Editing a minibinder against a Burkholderiales cyclase domain-containing protein

The binder covers a surface of strands, loops and helices on an adenylate/guanylate cyclase domain-containing protein from Burkholderiales. Hydrophobic side chains lie there beside several lysines and the end of the target chain.

Target sequence: MDKRSAVVINGKSVSIEWTRSAERALVDRSRPLVVELELYFSCLVKKFVRFHDEPAGRAAVGVGDKLMLCFRSVTSTACTMEVAERLGRQPETELDTAASKQFAPKRVRLNFRGGRWQGEFWM

Starting binder, 88 residues: SREERERRRRFRRLRREVRRVRRLLRRGRISEDEAFRRAVRLAVKYRADDIFEDDELIVLYFIYQLGLPVSQEKFRELLREFRRRFYR

Here is the predicted structure of the unmutated complex.
């Protein structure tokens, strides 16, 4: 039985779900987990999900008191399939247009397994 | 590996052909709907589901590379059309 919540990102409702194991791991934290969702546009398009122990200047939205969510759309002129698969961030420029701010994830799912966080998102 | 090299080769061909579609679109030779239909056929030809992690990324790639209108509603419309055509 998964936990659920919703937040607003870019003026759109984002659904967030997490497993019972993730909930237990969140409760144990002294600081909120920061989940970074990145949509990477290059000659190939990729999704990246990263986990951080602090916001570190990211524009993150709180999901209760133990979880924060951040979504970024980025672009890069450096592109091979190999680079996009391994690095995903080099070199990056944020897509800072009115059009890019019309996107947000529709749904996010988190799990904690084997001492590691896992995440996935859909547009 | 040999499989990775083959996948990269297919991606380069897909990219090249999508760029041709983009040029036709920019020159007014084809409509946006026709450009997307051609892109879907290219996705079938080059097995884009083996190149991209999921079909959302394929459709975002086409929107981005072809310069199609950018909105979440349009993306979802095109994704439905892609799924109808690609997974037949």

All structures and binding effects here are computed, and however reasonable they look, none has been measured. Each mutant is made from the parent, meaning the best design so far, and edits always name binder residues.

Q: What does p.Phe11Trp + p.Ile51Tyr + p.Tyr61Leu do to the starting binder?

A: Predicted affinity is much lower. In the parent, Phe11 on helix 1 rests against target Cys43, Leu44 and Met81, loop residue Ile51 grazes the latter two, and Tyr61 on helix 3 meets target Cys43 and Val45. The mutant has no reliable placement, and no single edit can be blamed.

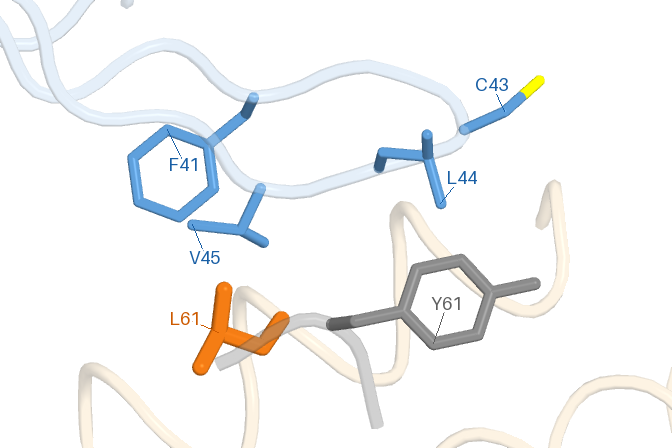
Binder edit p.Tyr61Leu near target Cys43 and Val45, with the old side chain gray, the new one orange and target residues blue. Throughout, dashed lines are the polar contacts of just the one model drawn; the text follows the consensus of the predictions, so the two can differ.

Q: How does p.Leu57Ala, on helix 3, fare?

A: It lowers predicted affinity. Leucine lies across target Val45, Lys46 and Lys47, whereas alanine reaches only Val45. Neighboring contacts also shift, but the likely cost is poorer coverage of this strand.

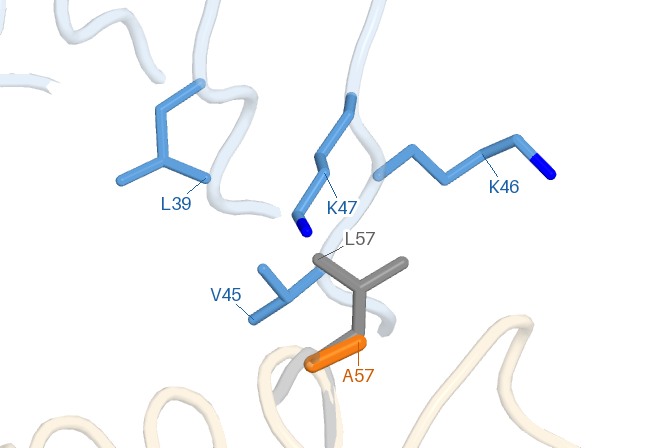
Binder edit p.Leu57Ala beside target Val45, Lys46 and Lys47.

Q: What follows from p.Tyr61Phe + p.Tyr64Leu + p.Gln72Arg, on helices 3 and 4?

A: Predicted affinity falls sharply, and the binding position becomes uncertain. Binder Tyr61 loses its hydroxyl, Tyr64 loses the ring that meets target Phe41, and Gln72 loses the amide that hydrogen-bonds to the backbone of target Ala104 and Met123. Any of these could contribute.

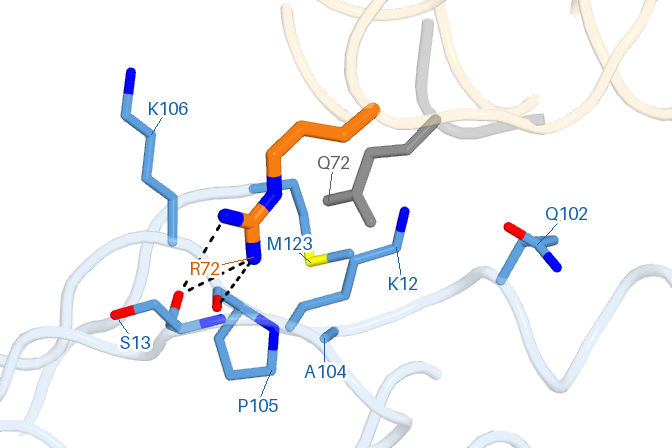
Binder edit p.Gln72Arg among target Lys12, Ala104 and Met123.

Q: Does the loop edit p.Glu53Gln matter?

A: Predicted affinity is about the same, and the parent stays. A salt bridge to target Lys46 gives way to a hydrogen bond with the backbone of target Lys47, and binder Arg8 leaves target Met81. The salt bridge seems replaceable.

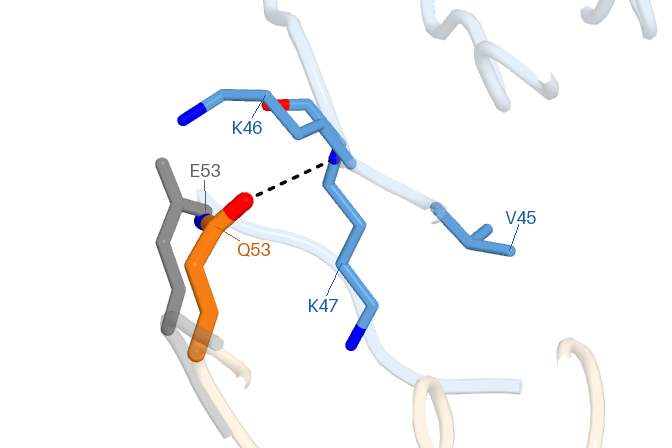
Binder edit p.Glu53Gln next to target Lys46 and Lys47.

Q: What about p.Phe52Trp, in the same loop?

A: This mutant has lower predicted affinity. Phenylalanine sits against target Leu44, but tryptophan only brushes Leu44 and Val45, and binder Glu53 loses its salt bridge. The larger ring apparently fits less closely.

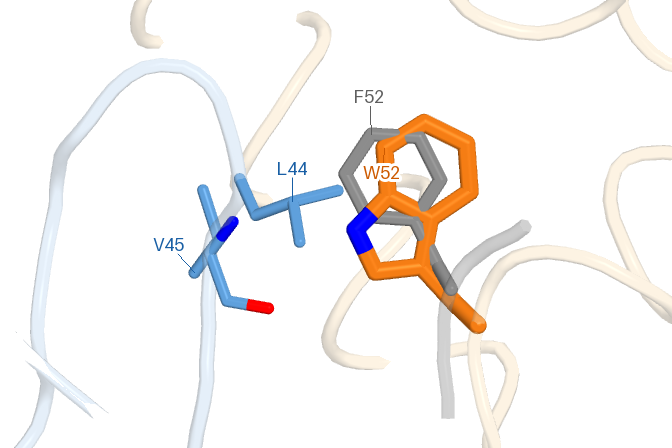
Binder edit p.Phe52Trp by target Leu44 and Val45.

Q: How does p.Leu57Phe compare with the parent?

A: Its predicted affinity is far lower. No dependable complex emerges, so the new contacts are unknown. The space leucine fills along target Val45, Lys46 and Lys47 may be too tight for a rigid ring, just as it seems too large for alanine.

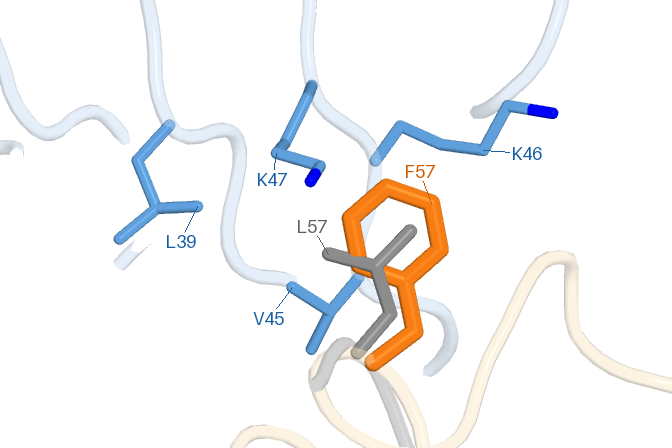
Binder edit p.Leu57Phe with target Leu39, Val45, Lys46 and Lys47.

Q: What happens with p.Tyr64Leu alone?

A: Predicted affinity drops steeply. Tyrosine leans on target Phe41 and hydrogen-bonds to target Thr75, while the leucine mutant cannot be placed with confidence. Leucine has neither ring nor hydroxyl, so hydrophobicity alone appears insufficient here.

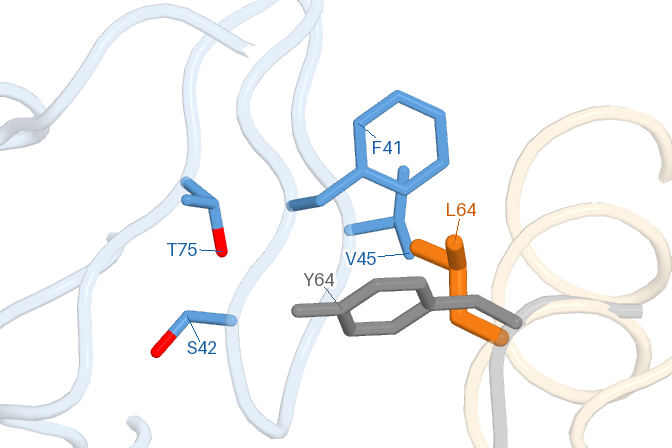
Binder edit p.Tyr64Leu, overlaid on the parent's pose, near target Phe41 and Thr75.

Q: What comes of p.Phe11Val + p.Phe52Val + p.Arg76Tyr?

A: The result is much lower predicted affinity. Binder Val11 keeps target Leu44 but loses Cys43 and Met81, and binder Val52 hardly reaches Leu44. On helix 4, Tyr76 retains arginine's hydrogen bond to the backbone of target Met123 and adds packing there. Elsewhere, binder Arg15 meets target Cys43, while contacts with target Lys46 disappear. Thinner packing around Leu44 is a plausible cause, though the edits are not separated.

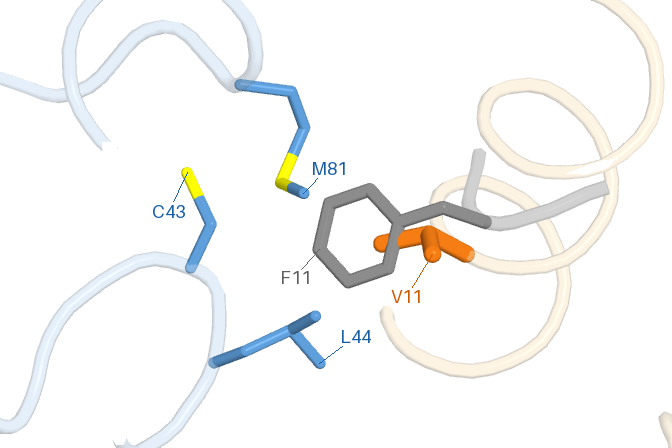
Binder edit p.Phe11Val facing target Cys43, Leu44 and Met81.

Q: Where does p.Ile51Asp + p.Asp54Gly + p.Phe75Met lead?

A: It leads to far lower predicted affinity and no trustworthy placement. In the parent, loop residue Asp54 pairs with target Lys47, and Phe75 on helix 4 nestles against target Phe103 and Met123. Removing that charge, losing that ring or adding a charge near target Leu44 might each hurt.

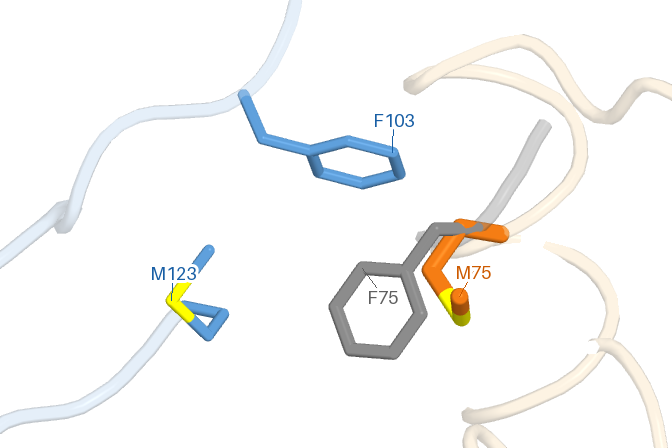
Binder edit p.Phe75Met, overlaid on the parent's pose, beside target Phe103 and Met123.

Q: What is the effect of p.Glu56Phe, on helix 3?

A: Predicted affinity is greatly reduced, with no convincing bound arrangement. Glutamate forms a salt bridge with target Lys47, lies against target Trp122 and Met123, and hydrogen-bonds to the Met123 backbone. Phenylalanine can supply neither polar interaction, which probably explains the loss.

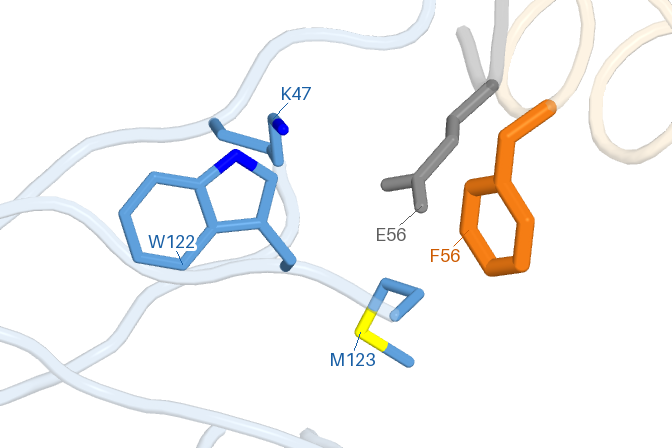
Binder edit p.Glu56Phe among target Lys47, Trp122 and Met123.

Q: How does the binder respond to p.Glu56Gln + p.Leu57Trp + p.Leu60Thr, all on helix 3?

A: Predicted affinity ends up much lower, and the complex is unresolved. The edits neutralize a partner of target Lys47, add bulk by target Val45, and put a small polar residue where leucine covers target Leu39 and Phe103. Their shares of the loss are unknown.

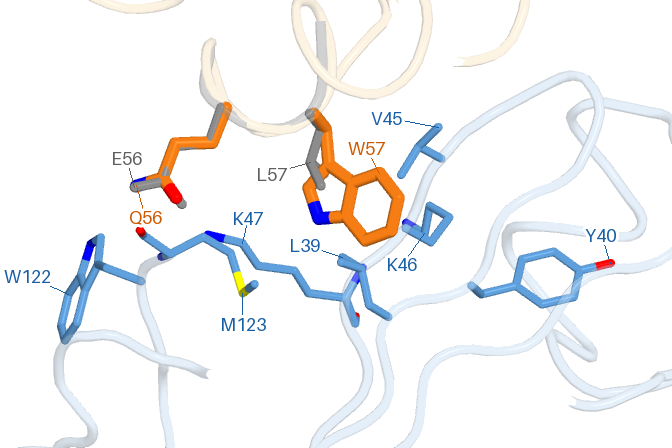
Binder edits p.Glu56Gln + p.Leu57Trp, overlaid on the parent's pose, near target Val45, Lys47 and Trp122.

Q: What does p.Gln72His change?

A: It makes predicted affinity far lower. Histidine still touches target Lys12 but gives up glutamine's packing against Phe103 and its hydrogen bonds to the Ala104 and Met123 backbone. Binder Arg76 also loses its bond to Met123. The ring probably cannot reproduce the reach and geometry of the amide.

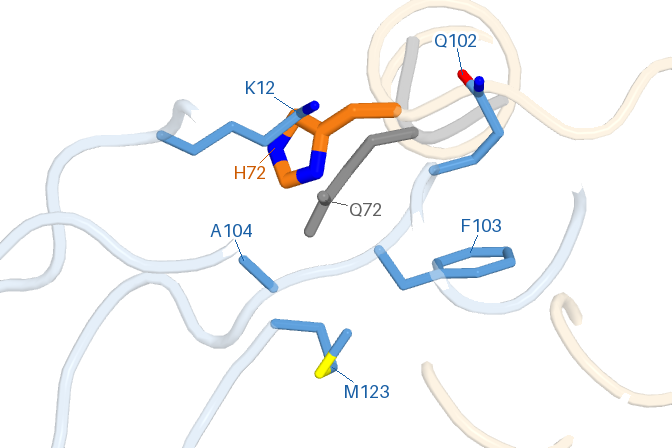
Binder edit p.Gln72His with target Lys12, Phe103, Ala104 and Met123.

Q: And p.Phe52Leu?

A: Predicted affinity is much lower. Leucine only skims target Leu44 and Val45, where phenylalanine sits against Leu44. Tryptophan and valine also make little contact, suggesting that this spot depends on phenylalanine's particular shape.

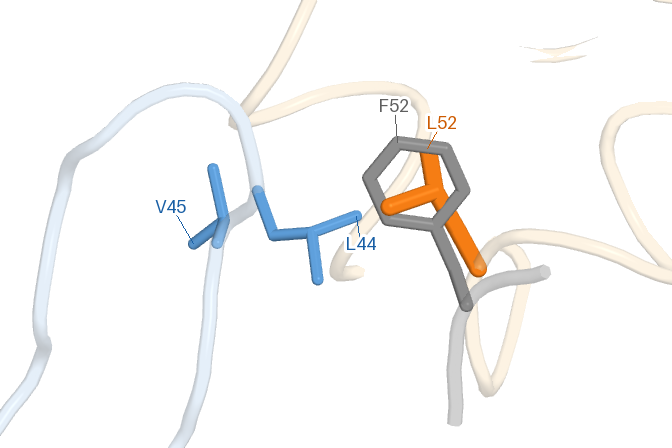
Binder edit p.Phe52Leu by target Leu44 and Val45.

Q: How does p.Gln65Tyr, on helix 3, turn out?

A: Predicted affinity is essentially unchanged, and the edit is not kept. Glutamine scarcely meets target Ser42, whereas tyrosine hydrogen-bonds to its backbone. Meanwhile binder Tyr64 loses its bond to target Thr75. The changes may cancel, or both may matter little.

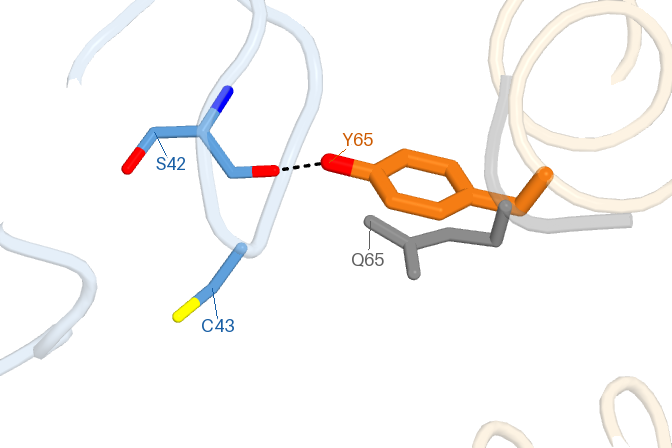
Binder edit p.Gln65Tyr next to target Ser42 and Cys43.

Q: What results from p.Glu53Gln + p.Tyr64Trp + p.Arg76Tyr?

A: Predicted affinity is higher, and this mutant becomes the parent. Binder Trp64 keeps target Phe41 and reaches Leu95, giving up the Thr75 hydrogen bond. Binder Tyr76 adds packing against target Met123 while keeping the backbone bond, and Gln53 again trades target Lys46 for the Lys47 backbone. Since p.Glu53Gln alone is neutral, the gain plausibly comes from one or both new aromatic side chains, though neither is tested alone.

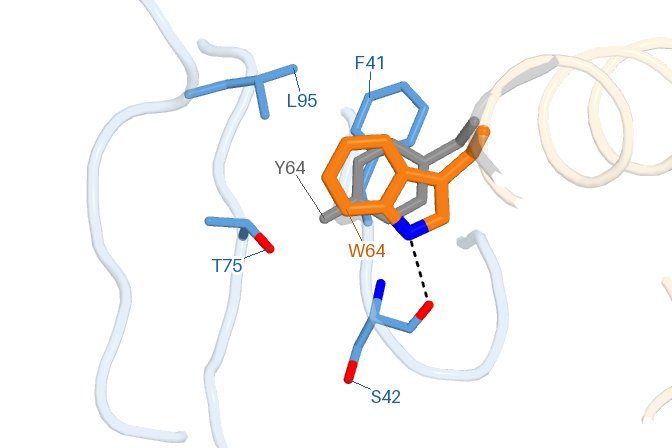
Binder edit p.Tyr64Trp among target Phe41, Ser42, Thr75 and Leu95.

Q: What does p.Glu56Met do to this parent?

A: Predicted affinity falls a long way, and no reliable pose remains. Methionine could in principle lie against target Trp122 and Met123 as glutamate does, but it cannot form the salt bridge to Lys47. As with phenylalanine, the missing carboxylate is the likely problem.

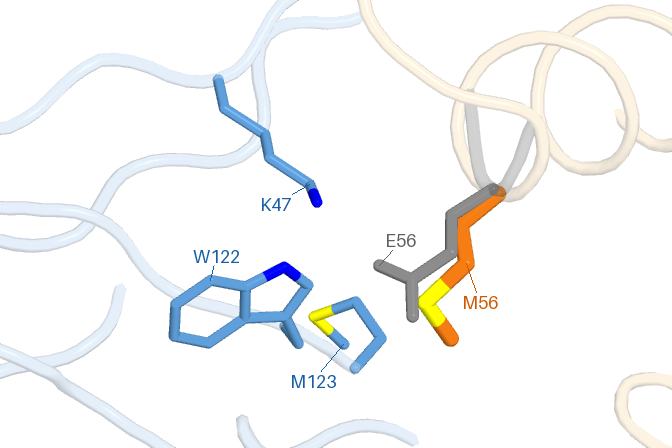
Binder edit p.Glu56Met, overlaid on the parent's pose, near target Lys47, Trp122 and Met123.

Q: How does p.Phe11Leu, on helix 1, fare?

A: It raises predicted affinity and is carried forward. Leucine touches target Cys43, Leu44 and Met81 just as phenylalanine does, so the contacts do not explain the gain. It may fit more comfortably while keeping the reach that valine lacks.

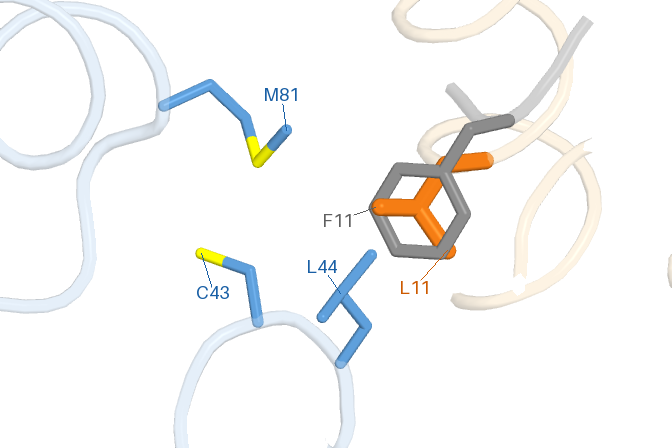
Binder edit p.Phe11Leu facing target Cys43, Leu44 and Met81.

The best design carries p.Phe11Leu + p.Glu53Gln + p.Tyr64Trp + p.Arg76Tyr. Its predicted affinity is much higher than that of the starting binder, and its interface is modelled with confidence.

Best design: SREERERRRRLRRLRREVRRVRRLLRRGRISEDEAFRRAVRLAVKYRADDIFQDDELIVLYFIWQLGLPVSQEKFYELLREFRRRFYR

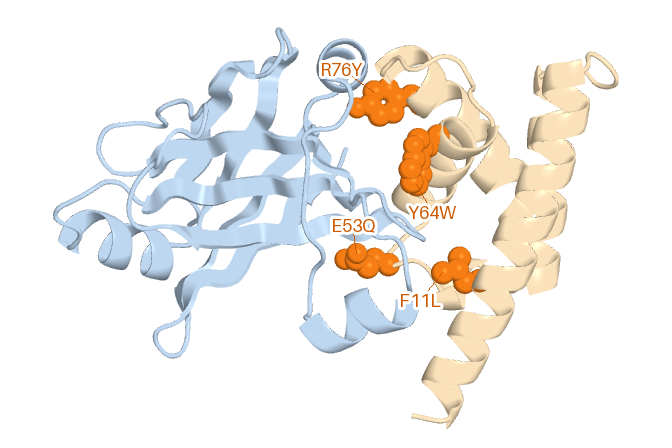
The whole complex, with the target pale blue, the binder pale orange and side chains that differ from the start as orange spheres.

The predictions favor closely sized hydrophobic side chains over the target stretch from Phe41 to Lys47: leucine at binder positions 11 and 57, phenylalanine at 52 and a large aromatic at 64. Near the end of the target chain, they favor binder Glu56, which pairs with target Lys47, and Gln72, which bonds to the target backbone. Tyrosine at 76 is favored as part of a combination. Binder Asp54, Leu60, Tyr61 and Phe75 also line the interface, but are edited only in groups, so their individual importance is uncertain. Positions 53 and 65 each tolerate the substitution tried.

The predictions argue against a hydrophobic replacement at 56, histidine at 72, leucine at 64, and either shrinking or enlarging the side chains at 52 and 57.